The target is a glutathione transferase from Pseudomonadota, with the sequence: MSEFTVHTIPGSPFARAVLAALEEKGARYRLAPVALGTMRSPEHLARHPFGRVPVFEHNGFVIYETQAILRYLDRVLPEPSLTPADPKASARMDQAMNINDWYLFQGVGNVIIFHRVIGPQLMGLKPDEPAIEAAMPKARTVFAVLARLLGDQSFFTGEGISLADLLVAPAVAFFTLTPEWAELGAPHANLAAWLARMEARPSMQATTWERVSEMAKAA

The starting design is a 90-residue minibinder, with the sequence: SLKRLKFSKKTQKYMVKYIIKFFKAFQPGNKEINDKALELEDGTEGVIILLKHLGFSDDEINEFFDIFNAIDDPDSAITALIYFIYRFFF

The predicted pose of the binder on its target:
């Protein structure tokens, strides 16, 4: 039996996307917890030269970048397929995945989620309210774009789940923990319904922050 | 050479405590970090030692200290410190 290993820290939405994809595939995998203090160690930098998570390993093949991992996984475990065969639907999958990485997360999600969830709730830190406010115009644009791409479809590429849904859902779910979700999500009933569909999936239920933390402790 | 934080020893003690709390929130059972935390002196050396342990270079630490030292409010400076560590890994 091939062994899949995911090197990560519990709570990472990008790692959750990989774990949820493995769960959708019914694959066995091992969680290899990465200590926060070791992410820039020579050992971890040999796996991920930018010092981040997740890192994915399959029979000695080591790869980083969540989109690359997800596409590799969908190719080596082709059933169920998570990539639509139609070229236009596949392009929309890729488009949504890149919107997630460059516009939903960078300068938006990592600001708002930190200052509303990570800093205050885990650490007792004072939020940077001006930084949150500065991120809001891009946040509103990104949520409007995601809602438009979803349209009246059940998932981002139609009626079946794709890699885009698995990548985007962990990020959007994190926003639901913030008061800003009331503004960002409320205009887009279709995104809220889509997120509820994703969160109802066994793959998403098995990969919550709590569940991944339990896996890390057992490892 | 490494710059100094402008903040009081009390504030720098809280900075060390928040860095350790951040490690614990994301790394259950890391004995080396917990043991290192117990060895650390409160103050500027503790913050520098922890940042170096996280893999930041002297140049990176000096850039961070320039940012932190421009912040007047100690609580806001502590938030900035943890946010910049967070951004490096997430």
């Amino acid at each position: 039996m091939s062994e899949f290993t995911v090197h990560t820290i519990p709570g990472s939405p990008f790692a959750r996307a990989v774990l949820a994809a493995l769960e959708e595939k019914g694959a066995r995998y091992r969680l290899a917890p990465v200590a926060l203090g070791t992410m820039r160690s020579p050992e971890h930098l040999a796996r991920h030269p930018f010092g981040r998570v997740p890192v994915f390993e399959h029979n000695g093949f080591v790869i980083y970048e969540t989109q690359a991992i997800l596409r590799y996984l969908d190719r080596v475990l082709p059933e169920p397929s998570l990539t639509p065969a139609d070229p236009k639907a596949s392009a929309r999958m890729d488009q949504a995945m890149n919107i997630n990485d460059w516009y939903l997360f960078q300068g938006v999600g990592n600001v708002i989620i930190f200052h509303r969830v990570i800093g205050p709730q885990l650490m007792g830190l004072k939020p940077d309210e001006p930084a949150i406010e500065a991120a809001m115009p891009k946040a509103r644009t990104v949520f409007a774009v995601l809602a438009r791409l979803l349209g009246d479809q059940s998932f981002f590429t139609g009626e079946g789940i794709s890699l885009a849904d698995l990548l985007v859902a962990p990020a959007v779910a994190f926003f639901t923990l913030t008061p800003e979700w009331a503004e960002l999500g409320a205009p887009h009933a279709n995104l809220a319904a889509w997120l509820a569909r994703m969160e109802a999936r066994p793959s998403m239920q098995a990969t919550t922050w709590e569940r991944v933390s339990e896996m890390a402790k057992a490892a | 050479s490494l710059k100094r934080l402008k903040f009081s020893k009390k504030t720098q003690k809280y900075m060390v405590k928040y860095i350790i709390k951040f490690f614990k929130a994301f790394q259950p059972g890391n004995k080396e970090i917990n043991d290192k935390a117990l060895e650390l002196e409160d103050g500027t050396e503790g913050v520098i030692i922890l940042l170096k342990h996280l893999g930041f270079s002297d140049d990176e630490i000096n850039e961070f200290f320039d940012i932190f030292n421009a912040i007047d409010d100690p609580d806001s400076a502590i938030t900035a410190l943890i946010y910049f560590i967070y951004r490096f890994f997430f």

The site has two main parts. Target residues I9 and A35 to R40 form one, and the largely hydrophobic stretch from N110 to K126 forms the other. The binder covers them mostly with helices 1 and 5, and its E60 and D73 form salt bridges with target R40 and K126, respectively. All structures, and the effect of every sequence change, are computed rather than measured. Each design is made from, and compared with, the best so far, called the parent.

S76E changes a serine on binder helix 5 that grazes target K126. The mutation is expected to leave binding about unchanged, and the parent stays. E76 makes no lasting contact with the target, so an acid placed near this lysine does not necessarily pair with it.

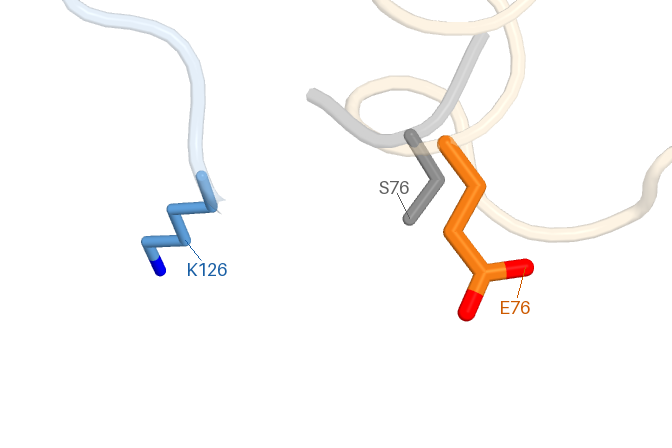
S76E beside target K126, with the old side chain gray, the new one orange and the target blue. In every panel, a dashed line is a polar contact in that particular model; only those that persist from model to model count as bonds in the text.

F26A+F88G+F89Y replaces three binder phenylalanines. F26, on helix 1, rests against target I9 and I118; on helix 5, F88 lies against target R40, and F89 against L36, M39 and R40. With these mutations in place, the binder is predicted to fall far short of the parent. It has no reliable placement on the target. Lost hydrophobic bulk and a helix-loosening glycine are both plausible causes.

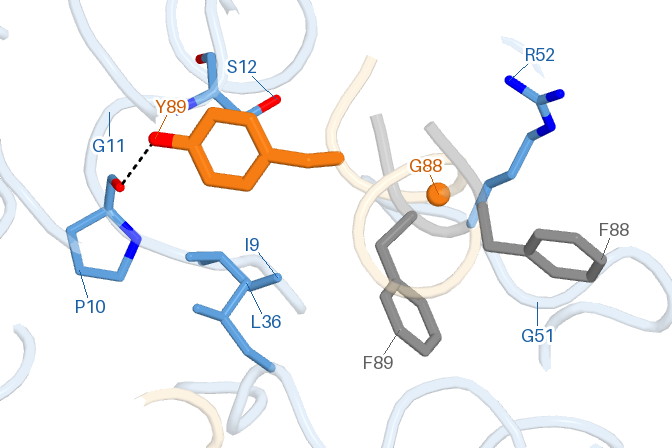
F89Y and F88G, with target residues including I9, L36, G51 and R52.

F26I+F89Q alters two of the same rings, which cover target I9 and I118, and L36, M39 and R40, respectively. Predicted affinity decreases sharply relative to the parent. I26 now meets target L36 and G37, while Q89 keeps M39 and hydrogen-bonds to the G51 backbone. Binder F22 and F23 lose target L36, and binder K21 loses its hydrogen bond to target M123. The new contacts apparently cannot repay this disturbance.

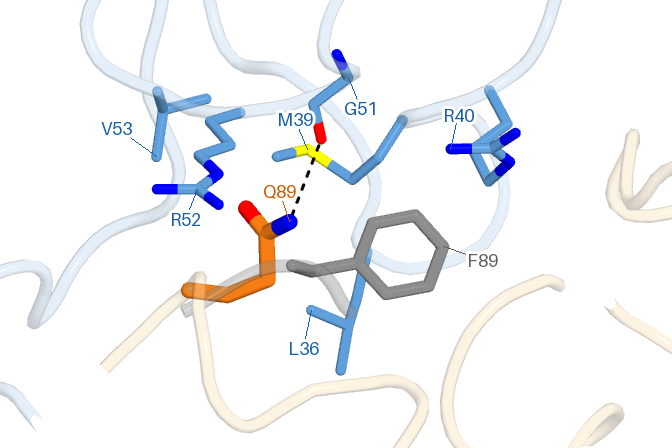
F89Q, with target residues including L36, M39, R40 and G51.

Y86T shortens a helix 5 residue that lies across target N110, F114 and I118. In comparison to the parent, this design shows a large loss of predicted affinity. No dependable binding mode emerges. Threonine probably cannot reach across the target helix as the aromatic ring does, and its branched side chain is also less suited to a helix.

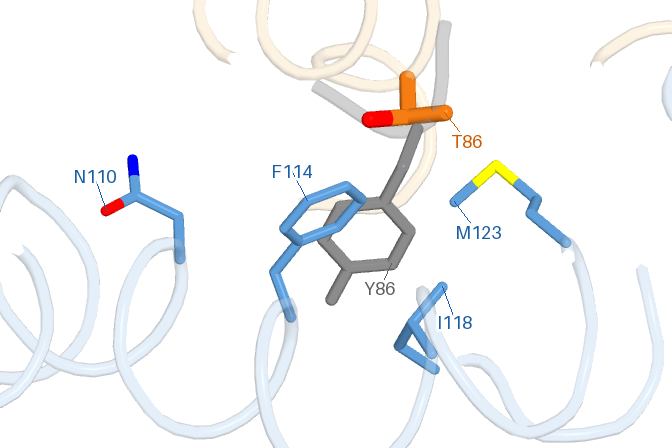
Y86T, with target N110, F114, I118 and M123.

F26Q puts an amide in place of the ring that touches target I9 and I118. Modelled binding drops. Q26 contacts target L36 instead, and the backbone of binder R87 gains a hydrogen bond to target R52. The two target isoleucines seem to prefer a large nonpolar partner to a flexible polar one.

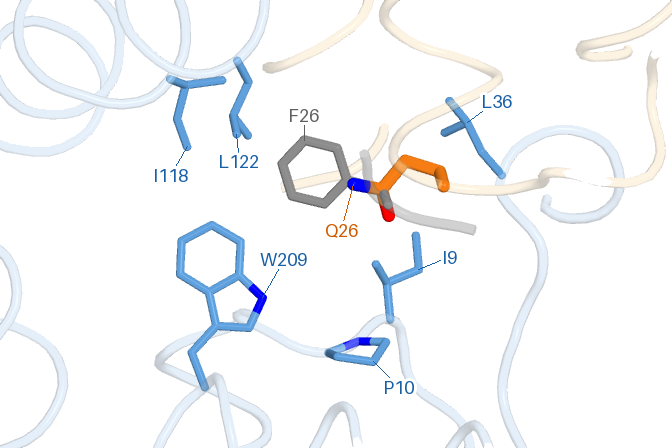
F26Q, with target residues including I9, L36 and I118.

K21T+F23P+F26V changes helix 1, where K21 touches target M123 and hydrogen-bonds to its backbone, F23 meets target L36, and F26 meets target I9 and I118. The combination is expected to weaken binding greatly. The binder's position becomes uncertain. Proline may distort the helix, although the smaller side chains at 21 and 26 could also contribute.

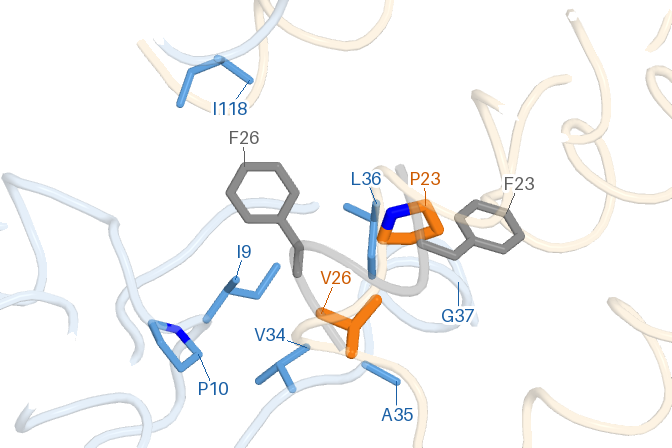
F26V and F23P laid onto the parent's pose, with target residues including I9, L36 and I118.

F56K+F89D charges two binder positions: F56, in a loop that brushes target R40, and F89, against target L36, M39 and R40. With both in place, the binder is predicted to underperform the parent by a wide margin. No trustworthy complex results. Aspartate could in principle pair with R40, but burying it beside leucine and methionine is likely to be costly.

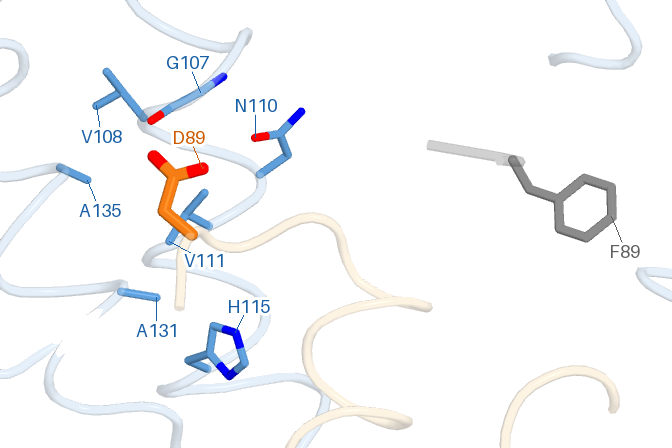
F89D laid onto the parent's pose, with target residues including N110, V111 and H115.

Y83H+Y86D replaces two helix 5 tyrosines, the first against target V111, F114 and H115, the second against N110, F114 and I118. Computed affinity decreases steeply from that of the parent. The binder again lacks a well-defined position. This agrees with Y86T in suggesting a need for aromatic cover near target F114, though the share of Y83H is unknown.

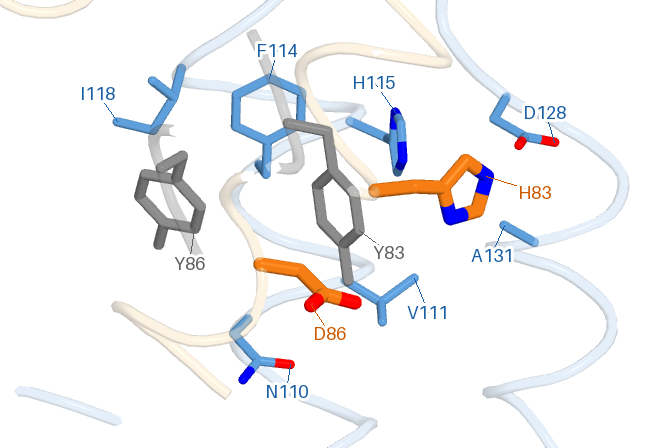
Y83H and Y86D laid onto the parent's pose, with target residues including V111, F114, H115 and I118.

A25L enlarges a helix 1 alanine that has no consistent contact with the target. Compared with the parent, still the starting design, the binder shows a large gain in predicted affinity, and A25L is carried forward. L25 reaches target L122 and M123, probably burying hydrophobic surface that alanine leaves open. Elsewhere, binder H53 and D75 pick up target G37 and K126, respectively, while binder Y86 loses target I118.

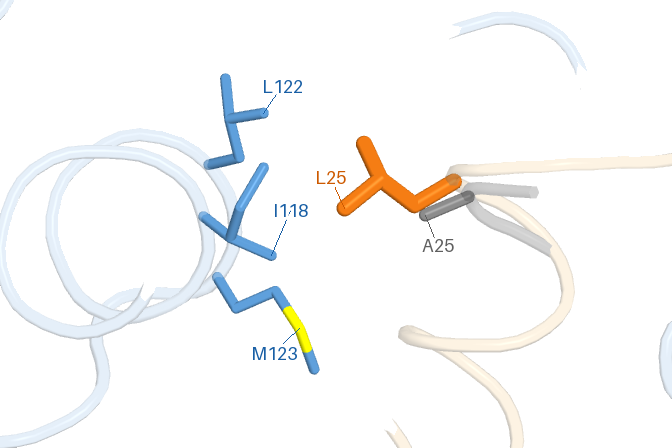
A25L, with target I118, L122 and M123.

L25P+E60D removes that leucine from target L122 and M123 and shortens the helix 4 acid paired with target R40. Predicted binding drops heavily. The complex is too uncertain for contacts to be assigned. Proline likely both sacrifices the leucine's packing and disrupts helix 1, and aspartate may reach R40 less easily.

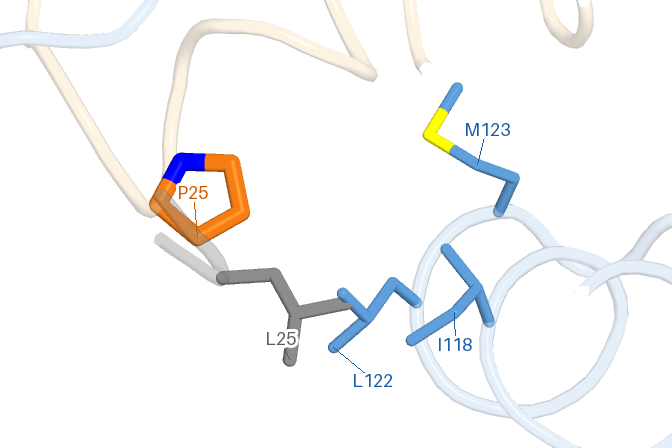
L25P, with target I118, L122 and M123.

Y83W+R87F acts on helix 5, where Y83 contacts target V111, F114 and H115, and R87 in this parent only skims target R52. The pair is expected to leave binding much as it is, and is not retained. W83 keeps V111 and F114 and exchanges H115 for N110, while F87 makes glancing contact with target R52, Q106 and N110. Position 83 thus appears to accept another large aromatic residue.

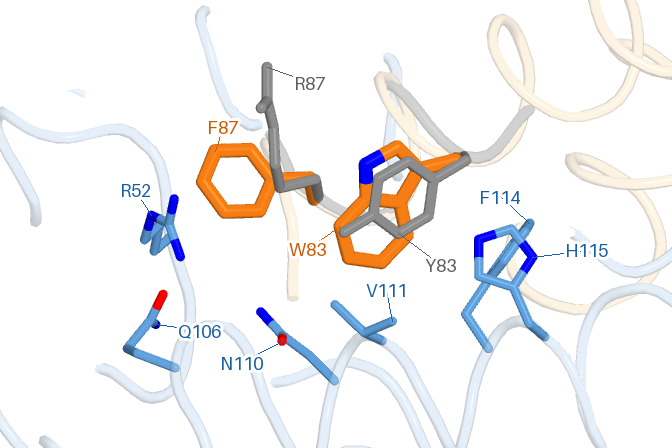
Y83W and R87F, with target residues including R52, N110, V111 and F114.

P28G+F88K changes a binder loop proline with no stable target contact, along with F88, which lies against target R40 and hydrogen-bonds through its backbone to target R52. With these mutations, the binder is predicted to outperform the parent, and it becomes the new parent. G28 lightly touches target L36 and G37, and binder F26 and Q27 each gain a backbone-to-backbone hydrogen bond with L36, while binder F23 and H53 lose their contacts there. K88 sits near the like charge of R40, which should be unfavorable. A more flexible loop may therefore explain the gain, but neither mutation is tested alone.

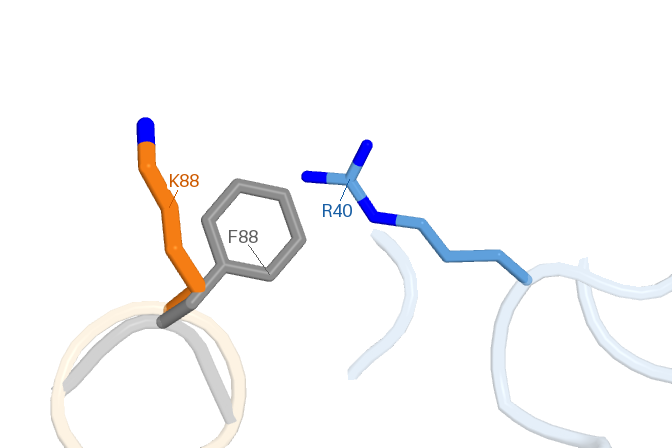
F88K beside target R40.

F26L+Y86N replaces two binder rings. F26 now contacts target I9 and L36 and shares a backbone hydrogen bond with L36, and Y86 contacts target N110 and F114. Predicted affinity decreases greatly against the parent. No settled arrangement is obtained. Loss of aromatic packing on both parts of the site is a likely cause, in line with the single mutations at these positions.

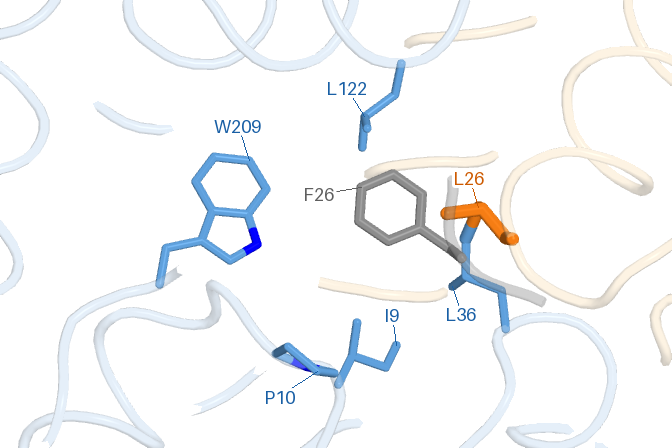
F26L, with target residues including I9, L36 and L122.

Q27G+E60R+D75P touches three regions of the binder. Loop residue Q27 meets target A35 and forms backbone hydrogen bonds with L36 and G37, E60 pairs with target R40, and D75 on helix 5 leans on target K126. Relative to the parent, the design shows a loss of computed affinity. G27 and R60 hold no steady contacts, whereas P75 still meets K126. Binder G55 and F56 let go of R40, although K88 now lies against it, and F26 loses its hydrogen bond to L36. Charge reversal near R40 and a looser loop may both be responsible.

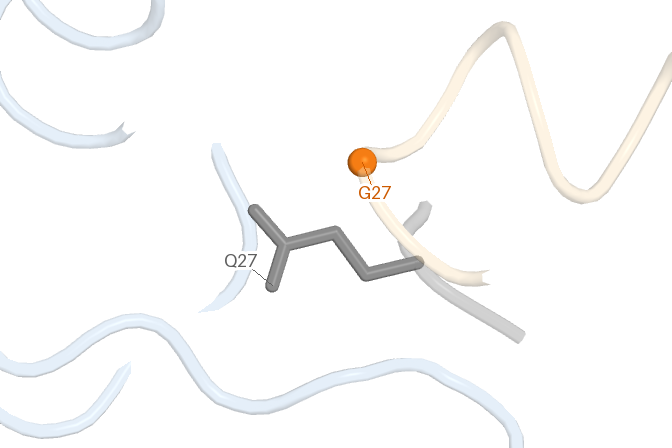
Q27G, with the parent laid onto the new pose and no target residue near enough to be drawn.

K21F+F64A+F68V replaces the helix 1 lysine that touches and hydrogen-bonds to target M123, and shrinks two helix 4 residues that have no regular target contact. Modelled binding rises, and all three mutations are carried forward. F21 gives up the hydrogen bond but still rests on M123, A64 and V68 stay off the target, and binder Y86 trades target N110 for I118. An aromatic ring suits methionine, though repacking within the binder could matter as well.

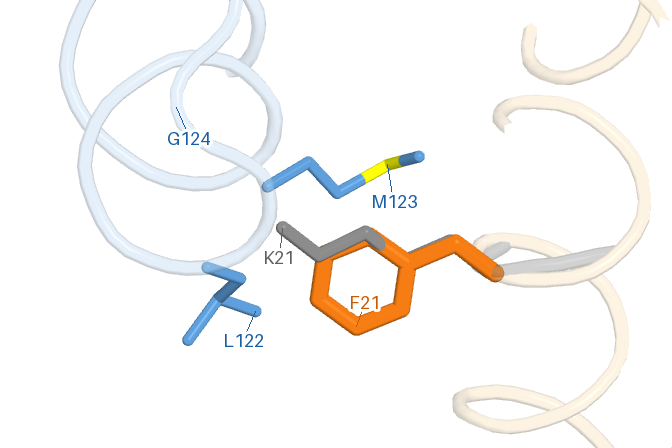
K21F, with target L122, M123 and G124.

F26H+F56S+F89V replaces the binder rings that contact, in turn, target I9, L36 and I118; target R40; and target L36, M39 and R40. The combination is expected to weaken binding severely. H26 keeps I9 and L36 but exchanges I118 for target W209. Neither S56 nor V89 holds R40, binder G55 loses its hydrogen bond to that arginine, and binder Q27 loses target A35 and G37. Despite a few new contacts elsewhere, the smaller or more polar side chains seem to leave this region poorly covered.

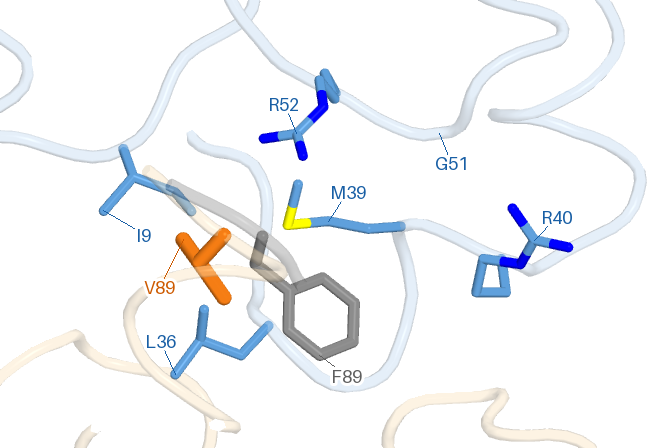
F89V, with target residues including L36, M39 and R40.

Q27I+D75Y changes the loop glutamine that runs along target A35, L36 and G37, and the aspartate beside target K126. With these in place, the binder is predicted to underperform the parent. Y75 keeps K126, but I27 shifts to target P10. Binder F26 gains target W209 while losing its hydrogen bond to L36, and binder Y86 returns from target I118 to N110. As in the design containing Q27G, disturbed backbone pairing is a plausible cause, although both designs also alter D75.

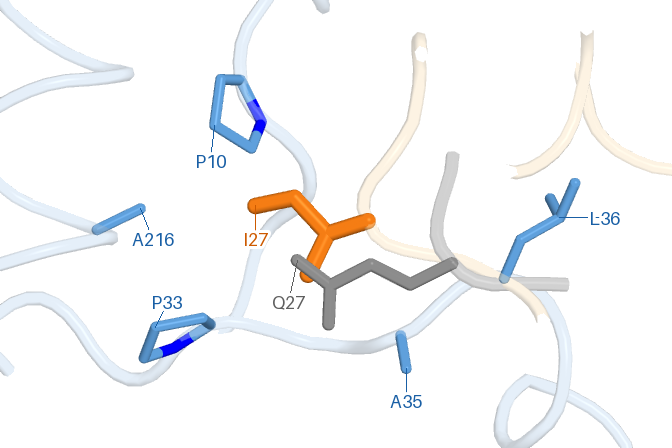
Q27I, with target residues including P10, A35 and L36.

The best design overall carries K21F+A25L+P28G+F64A+F68V+F88K. Its interface is modelled with confidence, and it is predicted to bind far better than the start. Its sequence is: SLKRLKFSKKTQKYMVKYIIFFFKLFQGGNKEINDKALELEDGTEGVIILLKHLGFSDDEINEAFDIVNAIDDPDSAITALIYFIYRKFF

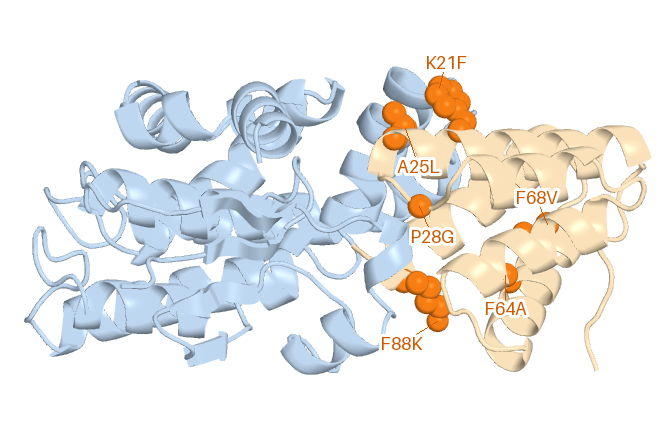
The final complex, with the target pale blue, the binder pale orange and the side chains that differ from the start as orange spheres.

The predictions favor a binder that covers both parts of the site with large nonpolar side chains. On helix 1, Y18, F21, F22 and L25 gather around target M123, and leucine at 25, which also reaches target L122, gives the only gain traceable to a single mutation. Binder F26 bridges target I9, L36 and I118, and binder Y86 covers target F114 and I118; single mutations support keeping both rings. Position 83 appears to take tyrosine or tryptophan. Phenylalanine seems preferred at 89, against target L36, M39 and R40, although it is only ever changed alongside other residues.

Around this core, the favored designs pair the backbone of binder residues 26 and 27 with target L36 and G37, with glutamine at 27 and glycine at 28. They also keep the acids E60 and D73 opposite target R40 and K126. The predictions argue against smaller or polar replacements at 26, 86 and 89 and, on the evidence of combined mutations, against proline within helix 1 or a positive charge at 60.